The surface this nanobody covers is a patch of strands and loops on a DUF35 domain-containing protein from Methylocystis, mixing hydrophobic side chains with serines and acidic residues.

Target sequence: MKPTVGRIVHYFIEDANRQTPGMGQGPYAAIITRVHSDVILDLMVLQPADARHAGSVIKLEEASEDSVSYWTWPPRI

Starting nanobody: DVQLVESGGGSVQAGGSLRLSCAASGKTSSIKTMGWFRQAPGKEREGVAAGFPSLDYTYYADSVKGRFTVSLDNAENTVYLQMNSLKPEDTALYYCAAVSRYLNDLPAPGLYAYWGQGTQVTVSS

Backbone model:
């Protein structure tokens, strides 16, 4: 599955209120606004009343202390 | 530990070019993000470029896009900043920085763990 502009992904970011490094807050719905590679994207991250740019976001399968934020494909239902 | 040493600074006329080097030593395989910062007199240190060396990916401040390019020499454990079309506003002390986490959006300096001593770039009219 290749990322393309306009597709929806899940975005996670560290929970600022948590004391455990690498734990993510999310998912947020995000729209791909630019593709740098199969693993690095620019996103428009959506919240109920807000939208925010997140640039150069790396793909991870799960939260890790190796990154502050990441994107992944939404799970299939 | 990681040690970073910058070099290649100097004086150049506007429109000219310079190439900065950042030689890394120590546990360099743990580095996930490297960044270039600069600080002009009386100003705060600002991000210029950053990247993920293991993924051969770099990103830039809007003020330098199209003029500056980051490249890597793995054989020498050295990261380069090629600066073209230099302007007087680019005059600053340039720093190399590194950290063991992926960071996006030209992160604040406080998120980087390792710093070089800096190399001066002076661009005259």
């Amino acid at each position: 599955m290749k990322p393309t502009v306009g597709r929806i992904v899940h975005y996670f970011i560290e929970d600022a209120n948590r004391q455990t490094p690498g734990m993510g807050q999310g998912p947020y719905a995000a729209i791909i606004t630019r593709v740098h590679s199969d693993v690095i994207l620019d996103l428009m991250v959506l919240q109920p009343a807000d939208a925010r740019h997140a640039g150069s976001v790396i793909k991870l399968e799960e939260a890790s202390e190796d990154s502050v934020s990441y994107w992944t494909w939404p799970p299939r239902i | 530990d990681v040690q970073l040493v910058e070099s290649g600074g100097g004086s150049v006329q506007a429109g000219g070019s310079l190439r900065l080097s950042c030689a890394a030593s120590g546990k360099t395989s743990s580095i996930k993000t490297m960044g270039w910062f600069r600080q002009a007199p009386g100003k705060e240190r600002e991000g210029v470029a950053a990247g993920f060396p293991s993924l051969d990916y770099t990103y830039y401040a809007d003020s330098v896009k199209g003029r500056f390019t980051v490249s890597l020499d793995n054989a020498e454990n050295t990261v380069y900043l090629q600066m073209n079309s230099l302007k007087p506003e680019d005059t600053a002390l340039y720093y190399c920085a590194a950290v063991s986490r992926y960071l996006n959006d030209l992160p604040a300096p406080g998120l980087y763990a390792y710093w070089g001593q800096g190399t001066q770039v002076t661009v005259s009219s």

All structures and binding outcomes here are computed predictions, not measurements. Numbering is sequential along each chain, not by an antibody scheme. Each trial mutates the parent sequence, meaning the best nanobody so far, and is compared with it.

Problem 1. Binder Asp105 rests against target Ala54 and Gly55, hydrogen-bonding to the Gly55 backbone. What would you expect from mutating aspartate 105 to histidine?

Solution. Expect weaker binding. Histidine makes no lasting contact, and losing the negative charge may also matter.

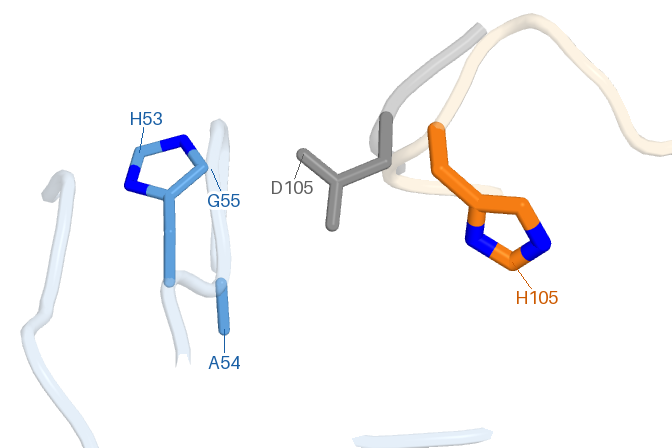
Aspartate 105 (gray) to histidine (orange), beside target His53, Ala54 and Gly55 (blue). Throughout, dashed lines are the polar contacts of just the one model drawn; the text follows the consensus of the predictions, so the two can differ.

Problem 2. Binder Phe52 touches target Ile40, and Asp105 meets target Ala54 and Gly55. Binder Tyr102 lies against target Ile58, Asp66 and Ser67, pairing backbones with Asp66. Does binding improve with phenylalanine 52 to glycine, tyrosine 102 to glycine and aspartate 105 to serine?

Solution. No, it is predicted to be far worse, with no reliable bound arrangement. Removing two rings probably costs packing, though the mutations cannot be judged separately.

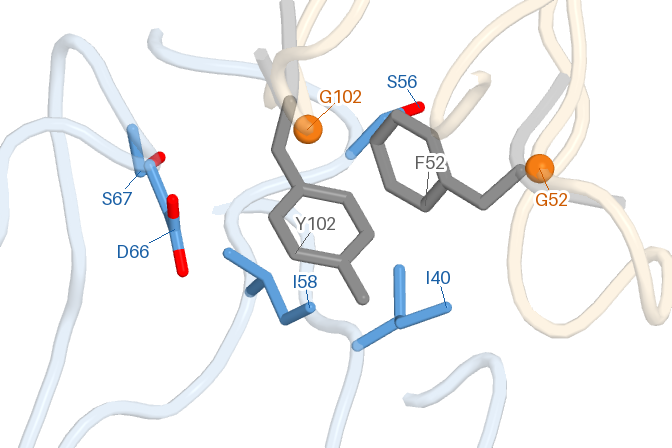
Phenylalanine 52 and tyrosine 102 to glycine, overlaid on the parent pose near target Ile40, Ile58 and Asp66.

Problem 3. Binder Asp56 has no stable contact, while Tyr102 and Asp105 reach the target around Ile58 and Gly55 respectively. Is binding preserved with aspartate 56 to glycine, tyrosine 102 to leucine and aspartate 105 to glycine?

Solution. No, predicted binding falls sharply, and the nanobody's placement is uncertain. Leucine may replace the flat ring poorly, but its effect is not isolated.

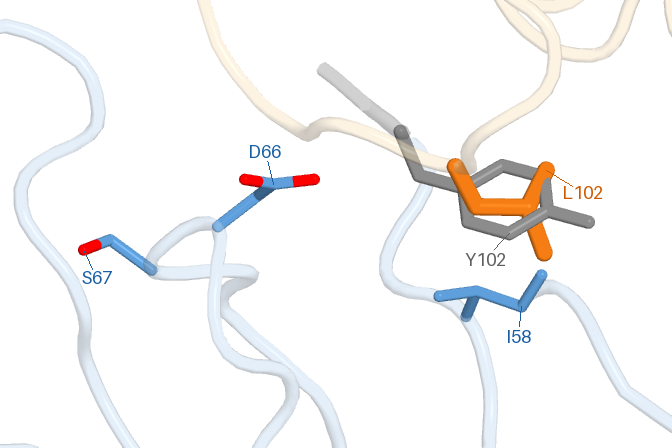
Tyrosine 102 to leucine, near target Ile58, Asp66 and Ser67.

Problem 4. Binder Tyr57 nestles against target His36, Ile40 and Ser56, hydrogen-bonding to the histidine and serine. Should mutating tyrosine 57 to serine worry you?

Solution. Yes, binding is predicted to worsen greatly, and no dependable pose emerges. Serine keeps a hydroxyl but probably lacks the ring's reach and packing surface.

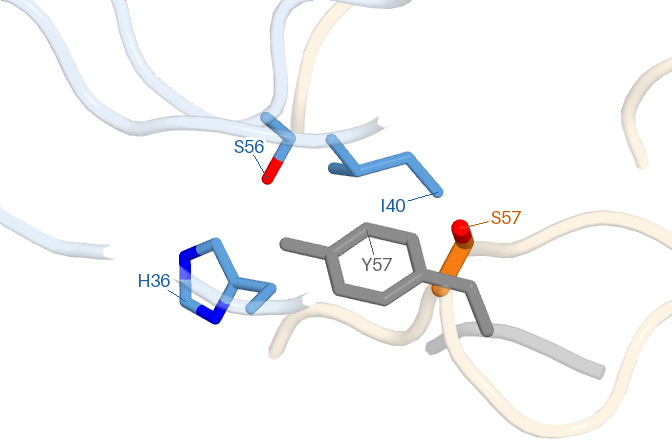
Tyrosine 57 to serine, overlaid on the parent pose near target His36, Ile40 and Ser56.

Problem 5. Binder Tyr102 covers target Ile58, Asp66 and Ser67. What would you expect from tyrosine 102 to lysine?

Solution. Expect much weaker binding, with the complex poorly defined. A positive charge near target Asp66 apparently cannot make up for the ring.

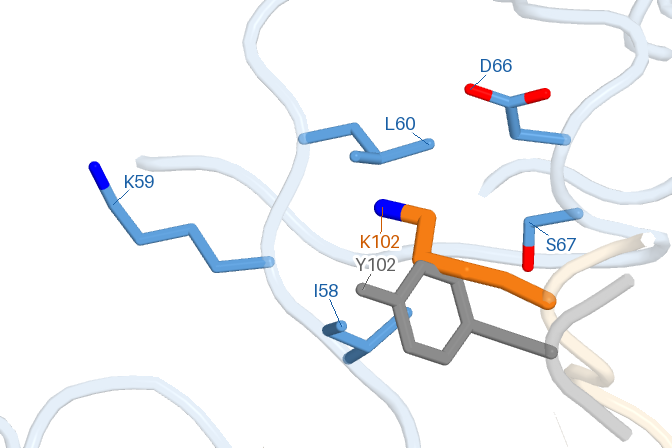
Tyrosine 102 to lysine, overlaid on the parent pose near target Ile58, Lys59 and Asp66.

Problem 6. Binder Asn104 touches target Ser56 and hydrogen-bonds to target Ser69 and the Gly55 backbone. Binder Asp105 bonds to that backbone too, while Ala113 has no steady partner. Does binding improve with asparagine 104 to alanine, aspartate 105 to glycine and alanine 113 to aspartate?

Solution. No, modelled binding is far worse and the pose unreliable. Lost polar contacts may contribute, but no single mutation can be blamed.

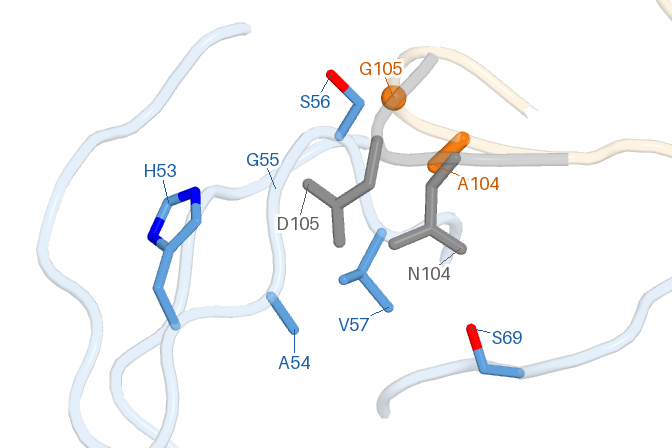
Asparagine 104 to alanine and aspartate 105 to glycine, overlaid on the parent pose near target Gly55 and Ser69.

Problem 7. Binder Asp105 sits against target Ala54 and Gly55. Is binding preserved with aspartate 105 to arginine?

Solution. No, it is predicted to be reduced, and the new contacts are uncertain. Reversed charge or added bulk could be responsible.

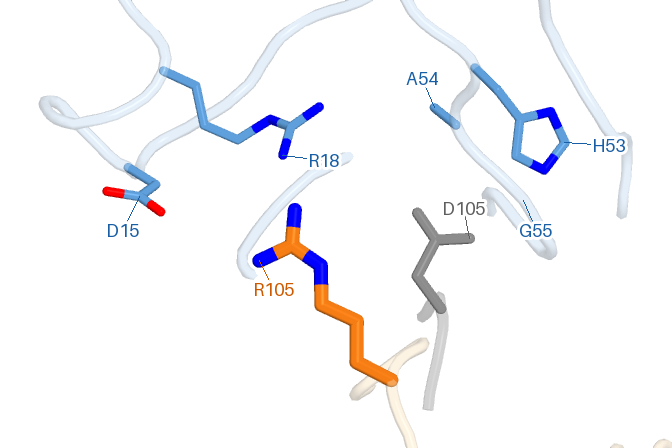
Aspartate 105 to arginine, near target Arg18, His53 and Gly55.

Problem 8. Given binder Asp105's hydrogen bond to target Gly55, is aspartate 105 to glutamate cause for concern?

Solution. No, predicted binding is about the same, and the parent sequence stays. Glutamate loses the contacts just as histidine does, suggesting that negative charge matters more here than that bond.

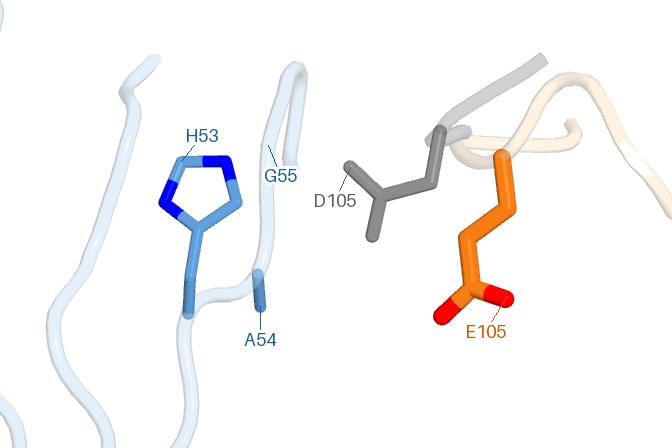
Aspartate 105 to glutamate, near target His53, Ala54 and Gly55.

Problem 9. Binder Phe52 leans on target Ile40. What would you expect from phenylalanine 52 to tyrosine?

Solution. Expect stronger binding. The ring still meets target Ile40, and a new hydrogen bond reaches the target's Ser56 backbone. The added hydroxyl probably supplies an anchor without sacrificing packing. This variant becomes the parent sequence.

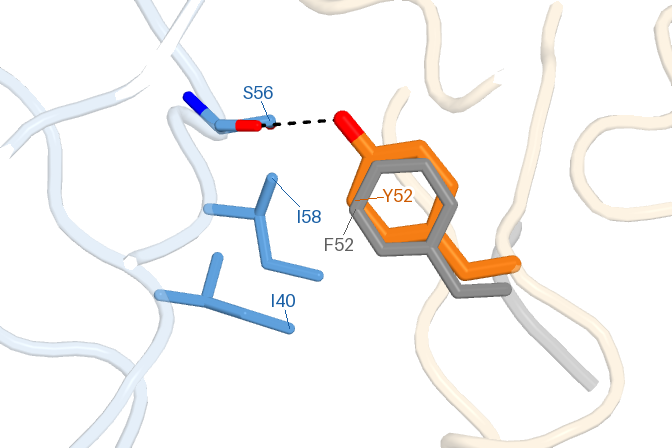
Phenylalanine 52 to tyrosine, near target Ile40, Ser56 and Ile58.

Problem 10. Binder Arg101 forms a salt bridge with target Glu14, hydrogen-bonds to the target backbone at Glu65 and Ser67, and touches target Val68. Does binding improve with arginine 101 to isoleucine?

Solution. No, it is predicted to be far worse. Isoleucine merely touches target Asp66. Binder Tyr102 gains contact there but loses a backbone bond that it makes to target Val68 in the parent sequence. A short hydrophobic side chain seems unable to replace arginine's charge and hydrogen-bond donors.

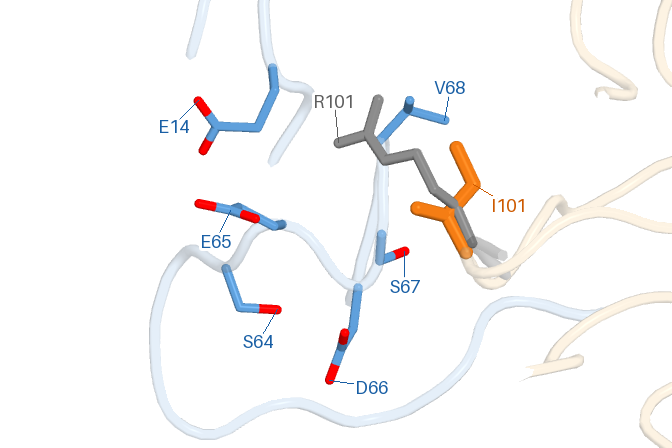
Arginine 101 to isoleucine, near target Glu14, Glu65, Asp66 and Ser67.

Problem 11. Binder Tyr102 contacts target Ile58 and Ser67 and pairs backbones with target Asp66 and Val68. Is binding preserved with tyrosine 102 to asparagine?

Solution. No, computed binding drops steeply, leaving no trustworthy pose. Asparagine has the same backbone groups, so the ring may be what holds them in place.

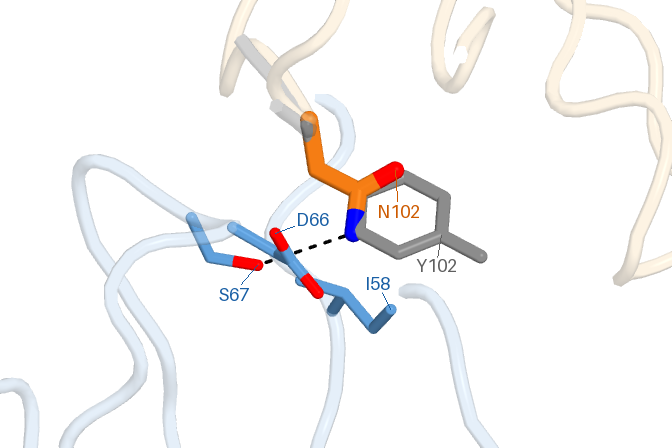
Tyrosine 102 to asparagine, near target Ile58, Asp66 and Ser67.

Problem 12. Binder Tyr57 bonds to target His36 and Ser56, Ser100 grazes target Asp66, and Tyr102 covers target Ile58 and Ser67. Should combining tyrosine 57 to asparagine, serine 100 to glycine and tyrosine 102 to lysine worry you?

Solution. Yes, predicted binding is much weaker and the placement uncertain. The lysine alone is damaging in trial 5, so the other mutations' effects remain unknown.

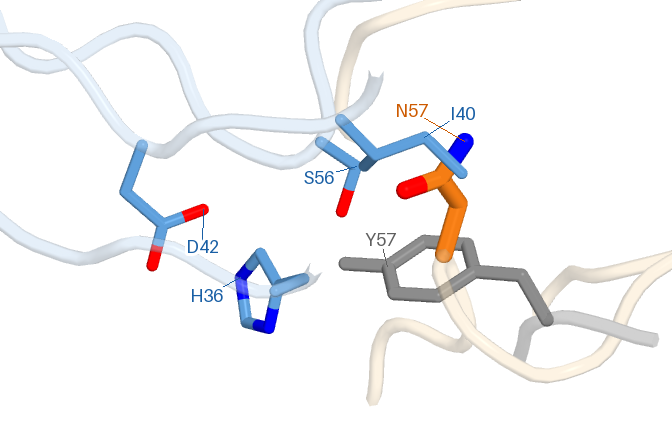
Tyrosine 57 to asparagine, overlaid on the parent pose near target His36, Ile40 and Ser56.

Problem 13. Binder Tyr57 spans target His36, Ile40 and Ser56. What would you expect from tyrosine 57 to lysine?

Solution. Expect far weaker binding, without a well-defined complex. Lysine offers length and serine a hydroxyl, but this site seems to need a rigid ring that both packs and positions a polar tip.

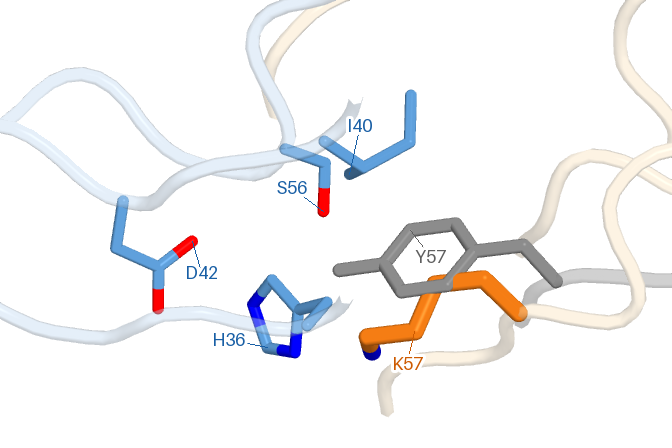
Tyrosine 57 to lysine, near target His36, Ile40, Asp42 and Ser56.

Problem 14. Binder Asn104 hydrogen-bonds to target Gly55 and Ser69 and touches target Ser56 and Val57. Does binding improve with asparagine 104 to glycine?

Solution. Yes, predicted binding is better, and the mutation joins the parent sequence. Glycine only brushes target Gly55 and Ser56, while binder Asp105 gains a hydrogen bond to target His53. The loop may settle differently, though the contacts do not fully explain the gain.

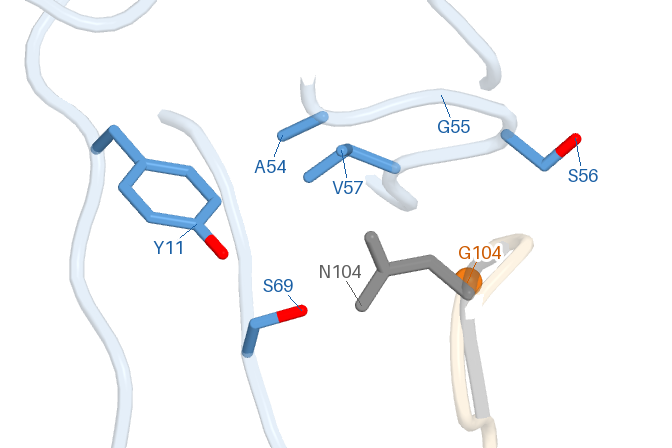
Asparagine 104 to glycine, near target Gly55, Ser56 and Ser69.

Problem 15. Binder Tyr102 rests on target Ile58 and Ser67, its backbone bonding to target Asp66, Ser67 and Val68. Is binding preserved with tyrosine 102 to threonine?

Solution. No, it is predicted to be greatly reduced, and the pose is unresolved. Small, branched threonine probably cannot cover the same surface.

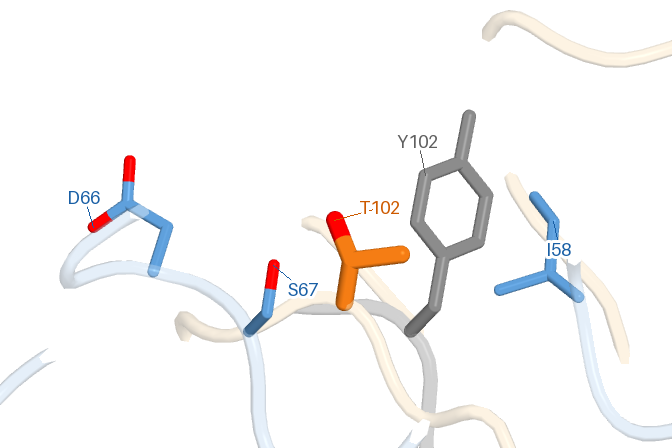
Tyrosine 102 to threonine, near target Ile58, Asp66 and Ser67.

Problem 16. Binder Gly104 skims target Gly55 and Ser56, while binder Met34 and Pro107 make no lasting target contact. Should combining methionine 34 to isoleucine, glycine 104 to asparagine and proline 107 to leucine worry you?

Solution. No, binding is predicted to improve, and all three are kept. The restored Asn104 hydrogen-bonds to target Tyr11, pairs backbones with target Gly55 and touches target Val68. Binder Tyr52 and Leu106 gain packing against target Ser56, while binder Asp105 lets go of target His53 and Gly55. Binder Ile34 and Leu107 have no steady target contact and may reshape the loops indirectly, but no mutation's share is isolated.

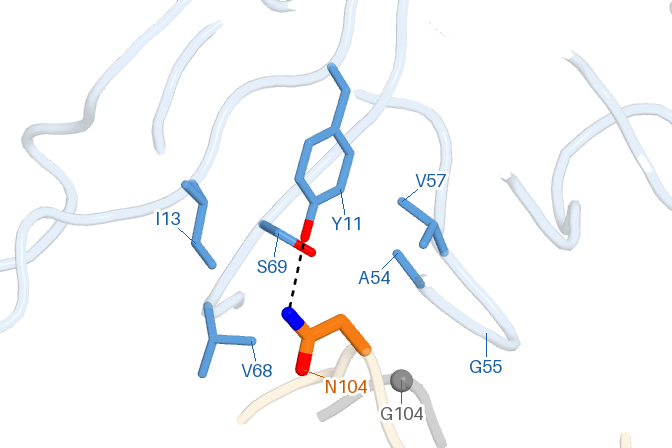
Glycine 104 to asparagine, near target Tyr11, Gly55 and Val68.

This last variant is the best overall, predicted to bind far better than the start through a confidently modelled interface. Its net mutations are methionine 34 to isoleucine, phenylalanine 52 to tyrosine and proline 107 to leucine.

Final nanobody: DVQLVESGGGSVQAGGSLRLSCAASGKTSSIKTIGWFRQAPGKEREGVAAGYPSLDYTYYADSVKGRFTVSLDNAENTVYLQMNSLKPEDTALYYCAAVSRYLNDLLAPGLYAYWGQGTQVTVSS

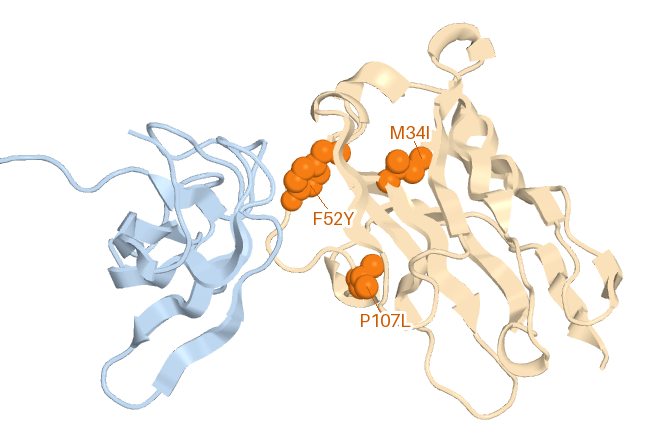
The final complex, with the target pale blue, the binder pale orange and side chains that differ from the start as orange spheres.

The predictions favor a binder anchored by three tyrosines and an arginine. Tyr52 and Tyr57 cover target Ile40 while hydrogen-bonding nearby, Tyr102 covers target Ile58 while pairing with the target backbone, and Arg101 answers the charge of target Glu14. Binder position 105 fares best with an acid, although it has no steady contact in the final model, and position 104 accepts glycine or asparagine, apparently depending on its surroundings. The predictions argue against small or flexible replacements at binder positions 57 and 102, isoleucine at 101, and histidine or arginine at 105.